Researcher: How does a binder cover a helical surface where aromatic and aliphatic side chains lie between charged ones, without burying a charge that has no partner? The target is a Paenibacillus protein, a WXG100 family type VII secretion target.

Target sequence: MPSAGEIRRKAAGVRAITEDIRRETSKYQRMVNDVTTWWKGEAGTSFKTGYEGIQHDIRILLRNLDSLESKVKNNLANAVERAEEQRRREAMERQGMSAMRQ

Starting minibinder: DDDDDDDDDDLARRLEAYFRRPARREGISVGDAIREFDRLVTLMFRAGYLSRSLYRRLKRILERLLAAQ

Structure prediction before any mutation:
């Protein structure tokens, strides 16, 4: 089972990739906005429609990456909860054994 | 609104003029701005979002613009 630190590093890696994609997408969006301001004919419209298609795919990718980050974080939370439950069970067993000796 | 059959020289001139604005905004050279657009065009074609004819037209124009840098 991976350590809590390893899981945290994986979640941070997913976050960093997501942020990189957002930065690149913003750069392309500004460039496309400049071009489509004057390029209005059928070829320009076809280009704009094509860009909207790839932008749709990028939004889906970003949503999937956000979901992946959340799943990685949930695994960390579950591991911490399991460790805390184990600690509580061990503490209760010690208390119960002490009470039974009385 | 009727630029589909315009010659490539006019489209190349208009693209070059418009790359100055993104280059200034992003703090990069005009040549670097043209390279970024070329990468986008390639990505869009490989992903199936550009027709072959539009892709070939844009690549021809962009290669000419990059060679002039």
């Amino acid at each position: 089972m991976p350590s809590a630190g390893e899981i945290r590093r994986k979640a941070a890696g997913v976050r960093a990739i997501t942020e990189d994609i957002r930065r690149e997408t913003s750069k392309y969006q500004r460039m496309v906005n400049d071009v489509t301001t004057w390029w209005k004919g059928e070829a320009g419209t076809s280009f704009k429609t094509g860009y909207e298609g790839i932008q749709h795919d990028i939004r889906i990718l970003l949503r999937n990456l956000d979901s992946l980050e959340s799943k990685v974080k949930n695994n960390l939370a579950n591991a911490v909860e399991r460790a805390e439950e184990q600690r509580r069970r061990e503490a209760m067993e010690r208390q119960g054994m002490s009470a039974m000796r009385q | 609104d009727d630029d589909d059959d315009d010659d490539d020289d006019d489209l190349a001139r208009r693209l070059e003029a418009y790359f100055r604005r993104p280059a200034r905004r992003e703090g990069i050279s005009v040549g670097d701005a043209i390279r970024e657009f070329d990468r986008l065009v390639t990505l869009m074609f490989r992903a199936g979002y550009l027709s072959r004819s539009l892709y070939r037209r844009l690549k021809r124009i962009l290669e000419r613009l990059l060679a002039a840098q």

Modeller: Every structure and binding outcome here comes from computed models of the complex, not from measurement. Each variant is compared with the parent sequence, meaning the best design so far.

Researcher: Binder Met44, in helix 2, rests against target Phe47, Gly50, Tyr51 and Ile54. Could p.Met44Phe weaken the interaction?

Modeller: Yes, it is predicted to. The variant has no reliable binding pose, so its contacts are unknown. A rigid ring may be too bulky where flexible methionine fits.

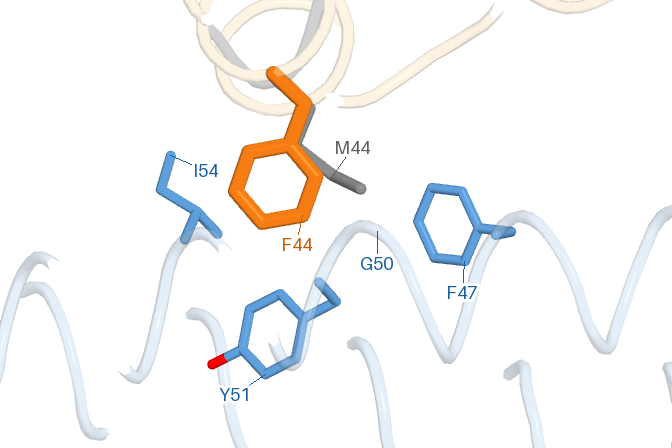
p.Met44Phe overlaid on the parent's pose, with the old side chain gray, the new one orange, and target Phe47, Gly50, Tyr51 and Ile54 blue. In every panel, a dashed line is a polar contact in that particular model; some don't hold up in repeat predictions, and the text doesn't count them.

Researcher: Binder Arg25, in helix 1, forms a salt bridge with target Asp34 and lies against the like-charged target Arg30, hydrogen bonding to its backbone. Is p.Arg25His an improvement or a regression?

Modeller: A predicted regression. The complex cannot be placed with confidence, leaving the cause unclear, though histidine's short ring may sit awkwardly here.

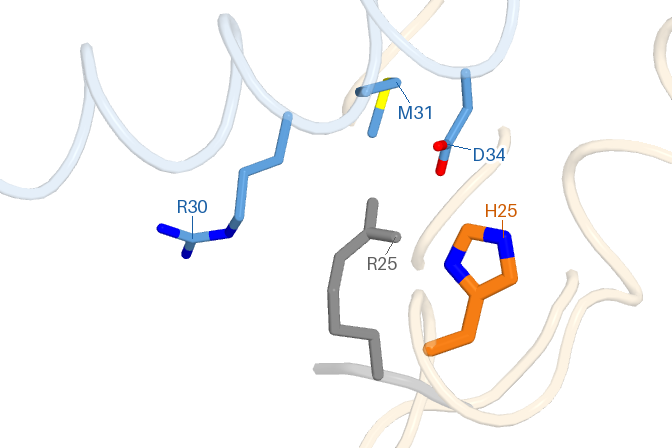
p.Arg25His overlaid on the parent's pose, with target Arg30, Met31 and Asp34.

Researcher: Binder loop residue Tyr49 touches target Gly50, Gly53, Ile54 and Asp57, hydrogen bonding to Asp57 and the Gly53 backbone. Imagine changing only p.Tyr49Arg. How would affinity compare?

Modeller: Predicted affinity is much higher, and this becomes the parent sequence. Arg49 still lies along the glycines and Ile54, and forms a salt bridge with Asp57, while binder Arg25 stops packing against target Arg30. Arginine probably suits this spot because its hydrocarbon stem covers the helix while its tip meets an opposite charge.

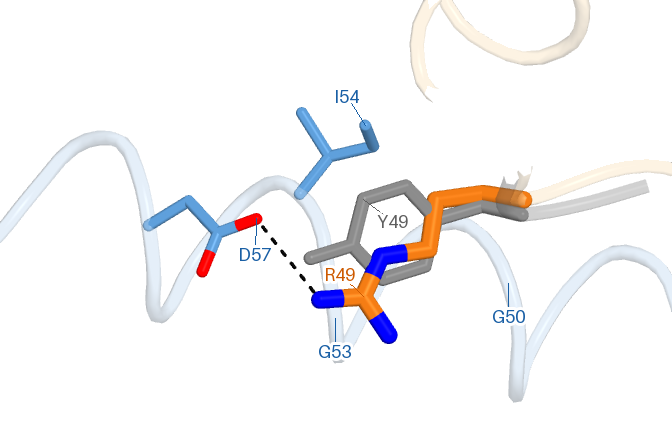
p.Tyr49Arg with target Gly50, Gly53, Ile54 and Asp57.

Researcher: Binder Pro22, in helix 1, only grazes target Asp34. Is p.Pro22Glu likely to strengthen binding?

Modeller: Yes, by prediction, so it joins Arg49 in the parent sequence. Glu22 forms a salt bridge with target Arg30, though near the like-charged Asp34. Binder Leu40 and Leu43 gain target Met31 and Tyr28, respectively, while binder Tyr18 and Leu54 lose target Trp38 and Phe47. The benefit may come from removing a helix-straining proline rather than from the new charge.

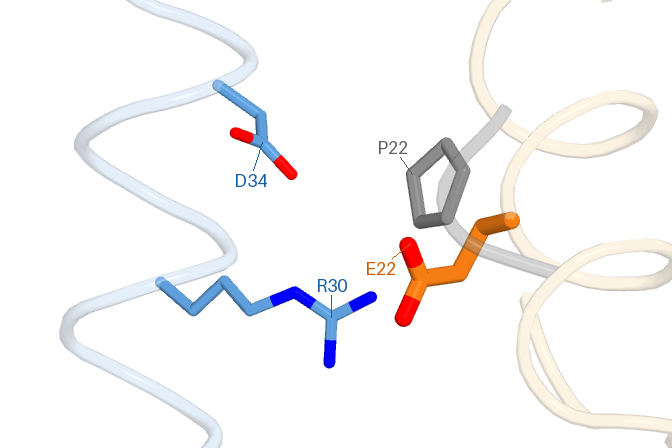
p.Pro22Glu with target Arg30 and Asp34.

Researcher: Binder Leu40, in helix 2, nestles among target Tyr28, Met31 and Tyr51. Could p.Leu40Phe weaken the interaction?

Modeller: Yes, weaker binding is expected. Phe40 keeps those neighbours and adds target Val32 and Phe47. Touching more need not mean fitting better, and the ring may crowd the site.

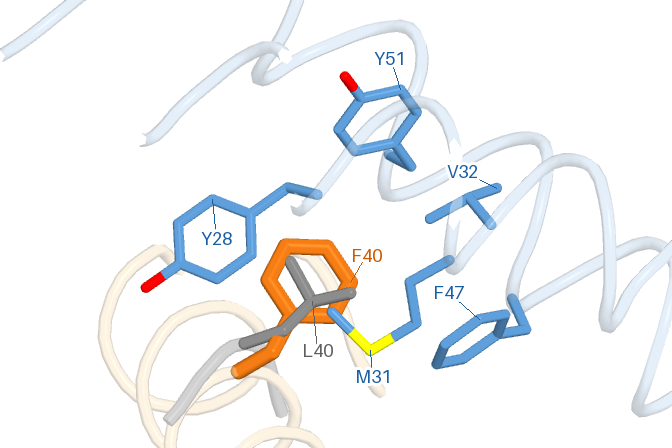
p.Leu40Phe with target Tyr28, Met31, Val32, Phe47 and Tyr51.

Researcher: Binder Asp5, in the acidic N-terminal loop, has no lasting target contact. Is p.Asp5His an improvement or a regression?

Modeller: Neither; it is modelled on par. Histidine finds no steady partner either, which probably explains the indifference.

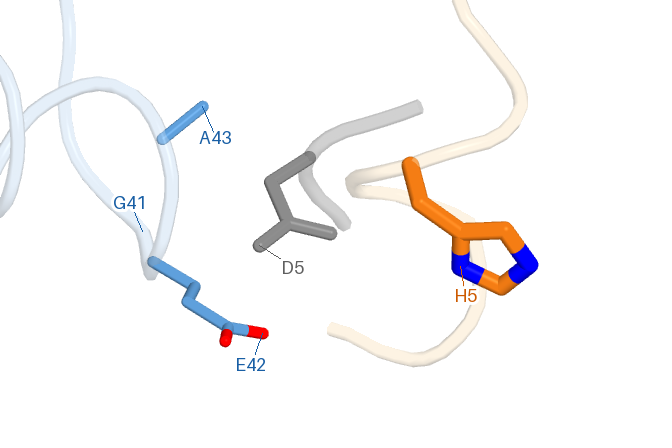
p.Asp5His with target Gly41, Glu42 and Ala43.

Researcher: Binder Glu26, in helix 1, makes a salt bridge with target Arg30. Suppose the only difference is p.Glu26Asp. How would affinity compare?

Modeller: Computed affinity is roughly unchanged. Asp26 keeps the bridge, so the long arginine can apparently accommodate a shorter acid.

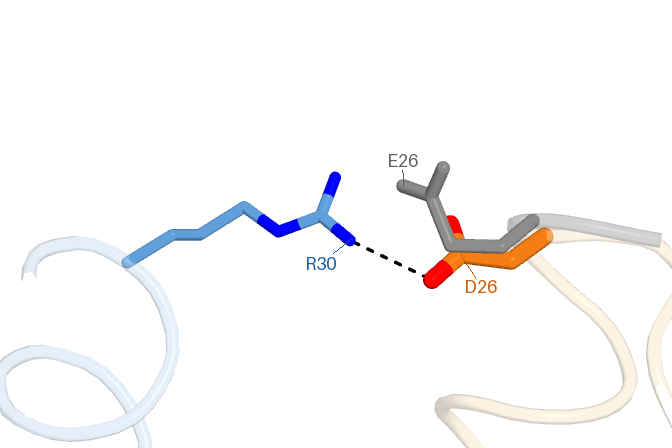
p.Glu26Asp with target Arg30.

Researcher: Back at binder Leu40, against target Tyr28, Met31 and Tyr51, is p.Leu40Lys likely to strengthen binding?

Modeller: No, predicted binding is far weaker. Lys40 touches Tyr28 and Met31 and makes a backbone hydrogen bond with Tyr28, but loses Tyr51. The likely cost is drawing a charge out of water into a hydrophobic patch with no countercharge.

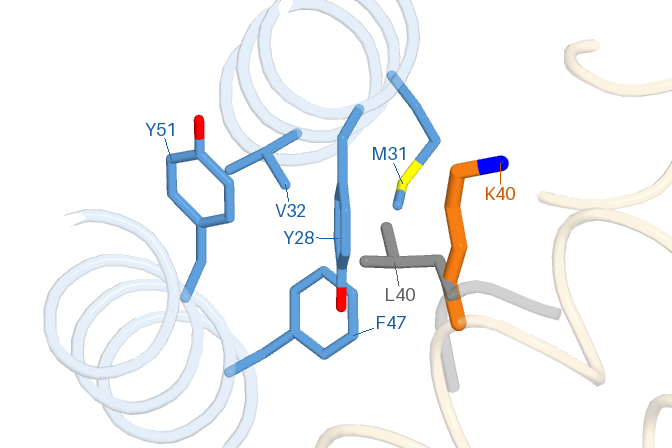
p.Leu40Lys with target Tyr28, Met31, Val32, Phe47 and Tyr51.

Researcher: In the current parent sequence, binder Arg25 again leans on target Arg30 and pairs with target Asp34. Could p.Arg25Gln weaken the interaction?

Modeller: Unlikely; it is expected to stay similar, although Gln25 holds no steady target contact. Losing attraction to Asp34 may be offset by losing repulsion from Arg30. That suggests histidine's problem is more than a missing salt bridge.

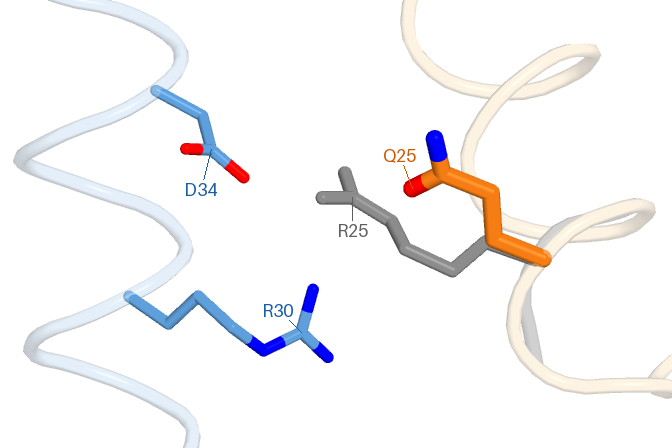
p.Arg25Gln with target Arg30 and Asp34.

Researcher: Binder Arg14, in helix 1, lies against target Trp38. Is p.Arg14Ile an improvement or a regression?

Modeller: A large regression in predicted binding. Ile14 still touches Trp38, but binder Leu11 and Leu15 both lose it. The short, branched side chain may disturb how this whole stretch of helix cradles the tryptophan.

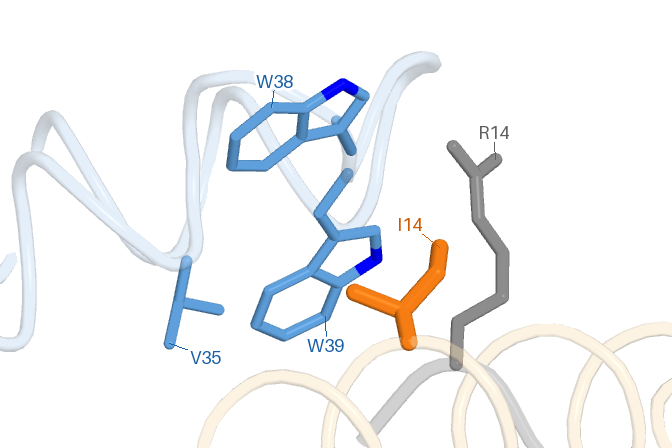
p.Arg14Ile with target Val35, Trp38 and Trp39.

Researcher: Binder Tyr18, a turn further along, contacts target Asp34 and Val35. Picture a variant differing only by p.Tyr18Leu. How would affinity compare?

Modeller: Modelled affinity is comparable. Leu18 keeps both neighbours and adds target Met31. Nearby contacts reshuffle: binder Arg21 replaces Arg25 as Asp34's partner, and Met31 meets binder Glu22 instead of Leu40. These exchanges may cancel out.

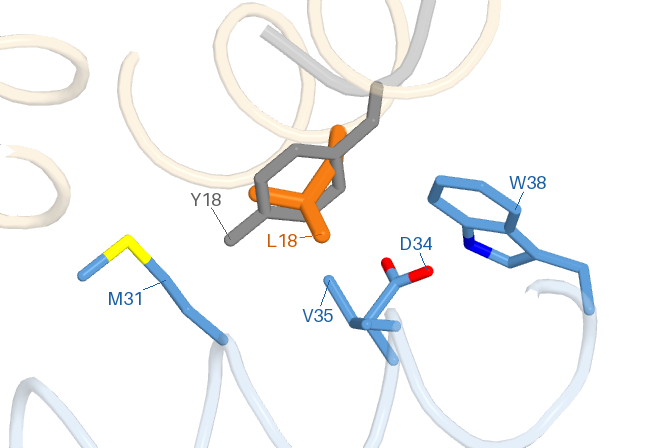
p.Tyr18Leu with target Met31, Asp34, Val35 and Trp38.

Researcher: Binder Met44 still covers target Phe47, Gly50, Tyr51 and Ile54. Is p.Met44Ser likely to strengthen binding?

Modeller: No, the prediction is neutral. Ser44 merely brushes Phe47 and Ile54. Binder Leu40 picks up Phe47 as Leu58 releases it, and binder Leu54 reaches target Ala43. Neighbours seem able to compensate for a small residue here more easily than for a bulky ring.

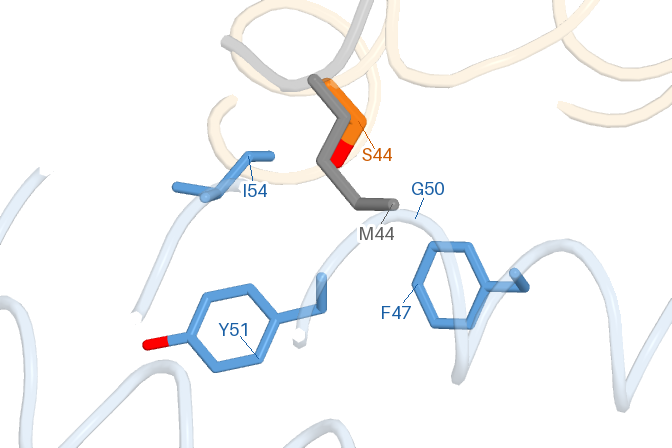
p.Met44Ser with target Phe47, Gly50, Tyr51 and Ile54.

Researcher: Binder Asp8, early in helix 1, makes no persistent target contact. Could p.Asp8Glu weaken the interaction?

Modeller: Unlikely; predicted binding stays similar. Glu8 keeps the charge and also stays off the interface, so presumably little changes.

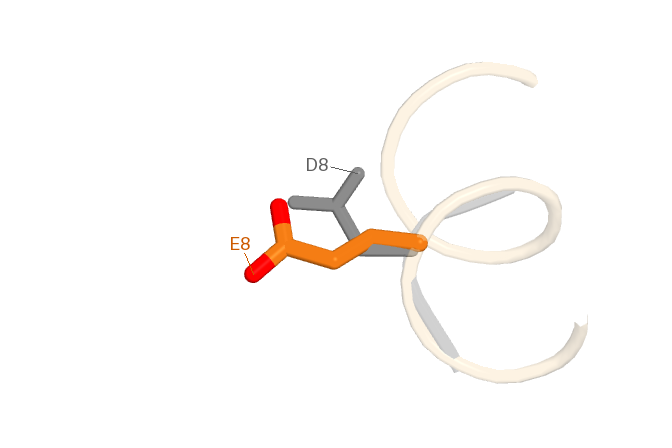
p.Asp8Glu, with no target residue near enough to draw.

Researcher: Binder Leu54, in helix 3, sits against target Trp39. Is p.Leu54Met an improvement or a regression?

Modeller: Neither; computed binding is on par. Met54 retains Trp39 and adds target Ala43, while binder Glu36 meets target Met31. Either hydrophobic side chain seems to cover the tryptophan adequately.

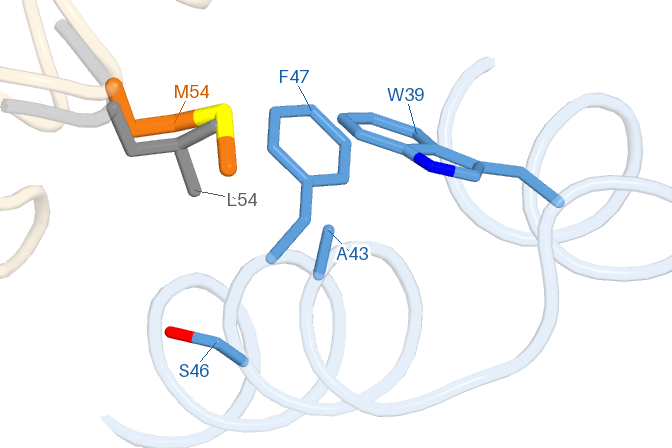
p.Leu54Met with target Trp39, Ala43, Ser46 and Phe47.

Researcher: Binder Leu43, in helix 2, touches target Tyr28. With p.Leu43Met as the sole substitution, how would affinity compare?

Modeller: Expected affinity is about the same. Met43 keeps Tyr28 and reaches target Ile54, and binder Glu36 again gains target Met31. The added packing may only repay the cost of ordering a more flexible chain.

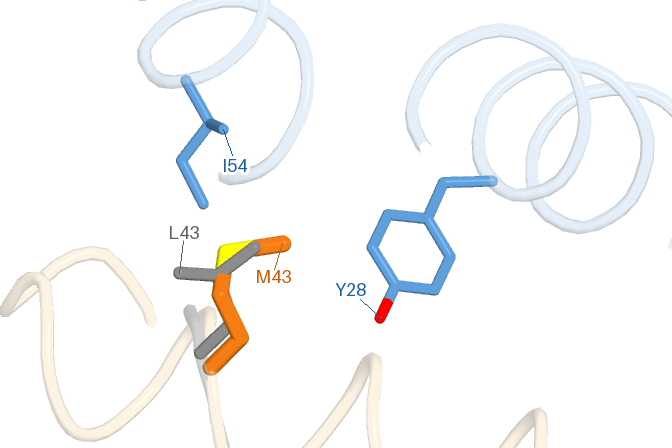
p.Leu43Met with target Tyr28 and Ile54.

Researcher: Binder Glu22 pairs with target Arg30 and sits near target Asp34. Is p.Glu22Ile likely to strengthen binding?

Modeller: No, it is predicted to be neutral. Ile22 just skims Asp34, and Arg30 loses its bridges to binder positions 22 and 26. Repulsion eases at binder positions 22 and 25, though binder Glu36 approaches target Glu24. This supports the inference that removing proline matters more than adding glutamate.

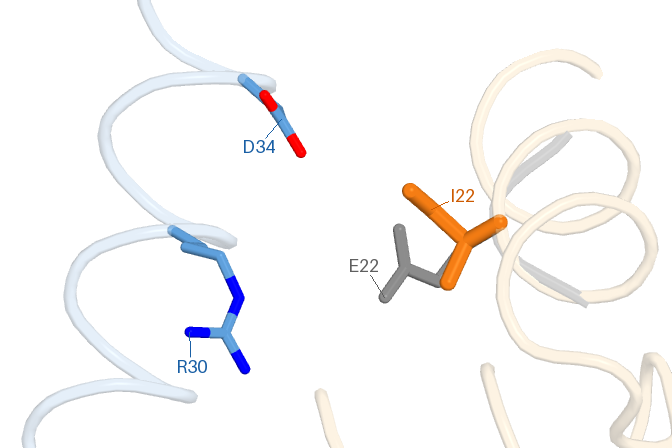
p.Glu22Ile with target Arg30 and Asp34.

Researcher: Which design comes out best overall?

Modeller: The one carrying p.Pro22Glu/p.Tyr49Arg. It is predicted to bind far better than the starting design, with a confidently modelled interface.

Final sequence: DDDDDDDDDDLARRLEAYFRREARREGISVGDAIREFDRLVTLMFRAGRLSRSLYRRLKRILERLLAAQ

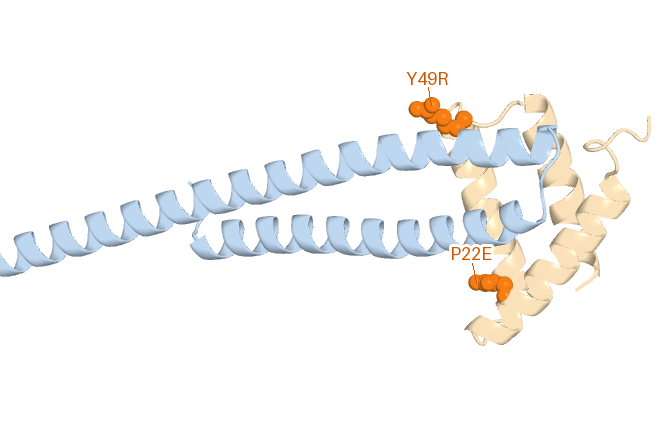
The whole final complex, with the target pale blue, the binder pale orange, and the p.Pro22Glu/p.Tyr49Arg side chains as orange spheres.

Researcher: What does this target want from a binder?

Modeller: The predictions favor a hydrophobic centre with charges at its rim. Binder Phe37 and Leu40 cover target Tyr28, Met31, Phe47 and Tyr51, and position 40 prefers a medium aliphatic side chain. Binder Leu11, Arg14 and Leu15 surround target Trp38, with long arginine preferred at 14, while binder Leu54 and Leu58 cover target Trp39. The roles of 11, 15, 37 and 58 rest on contacts alone. At the rim, the models favor arginine at binder position 49, facing target Asp57, and a residue such as glutamate or isoleucine in place of proline at 22.

On the binder, they disfavor lysine at 40 and isoleucine at 14 most strongly, followed by phenylalanine at 40 or 44 and histidine at 25. Extra reach at 43 or 54 and reshuffled charge pairs around target Arg30 bring no predicted gain.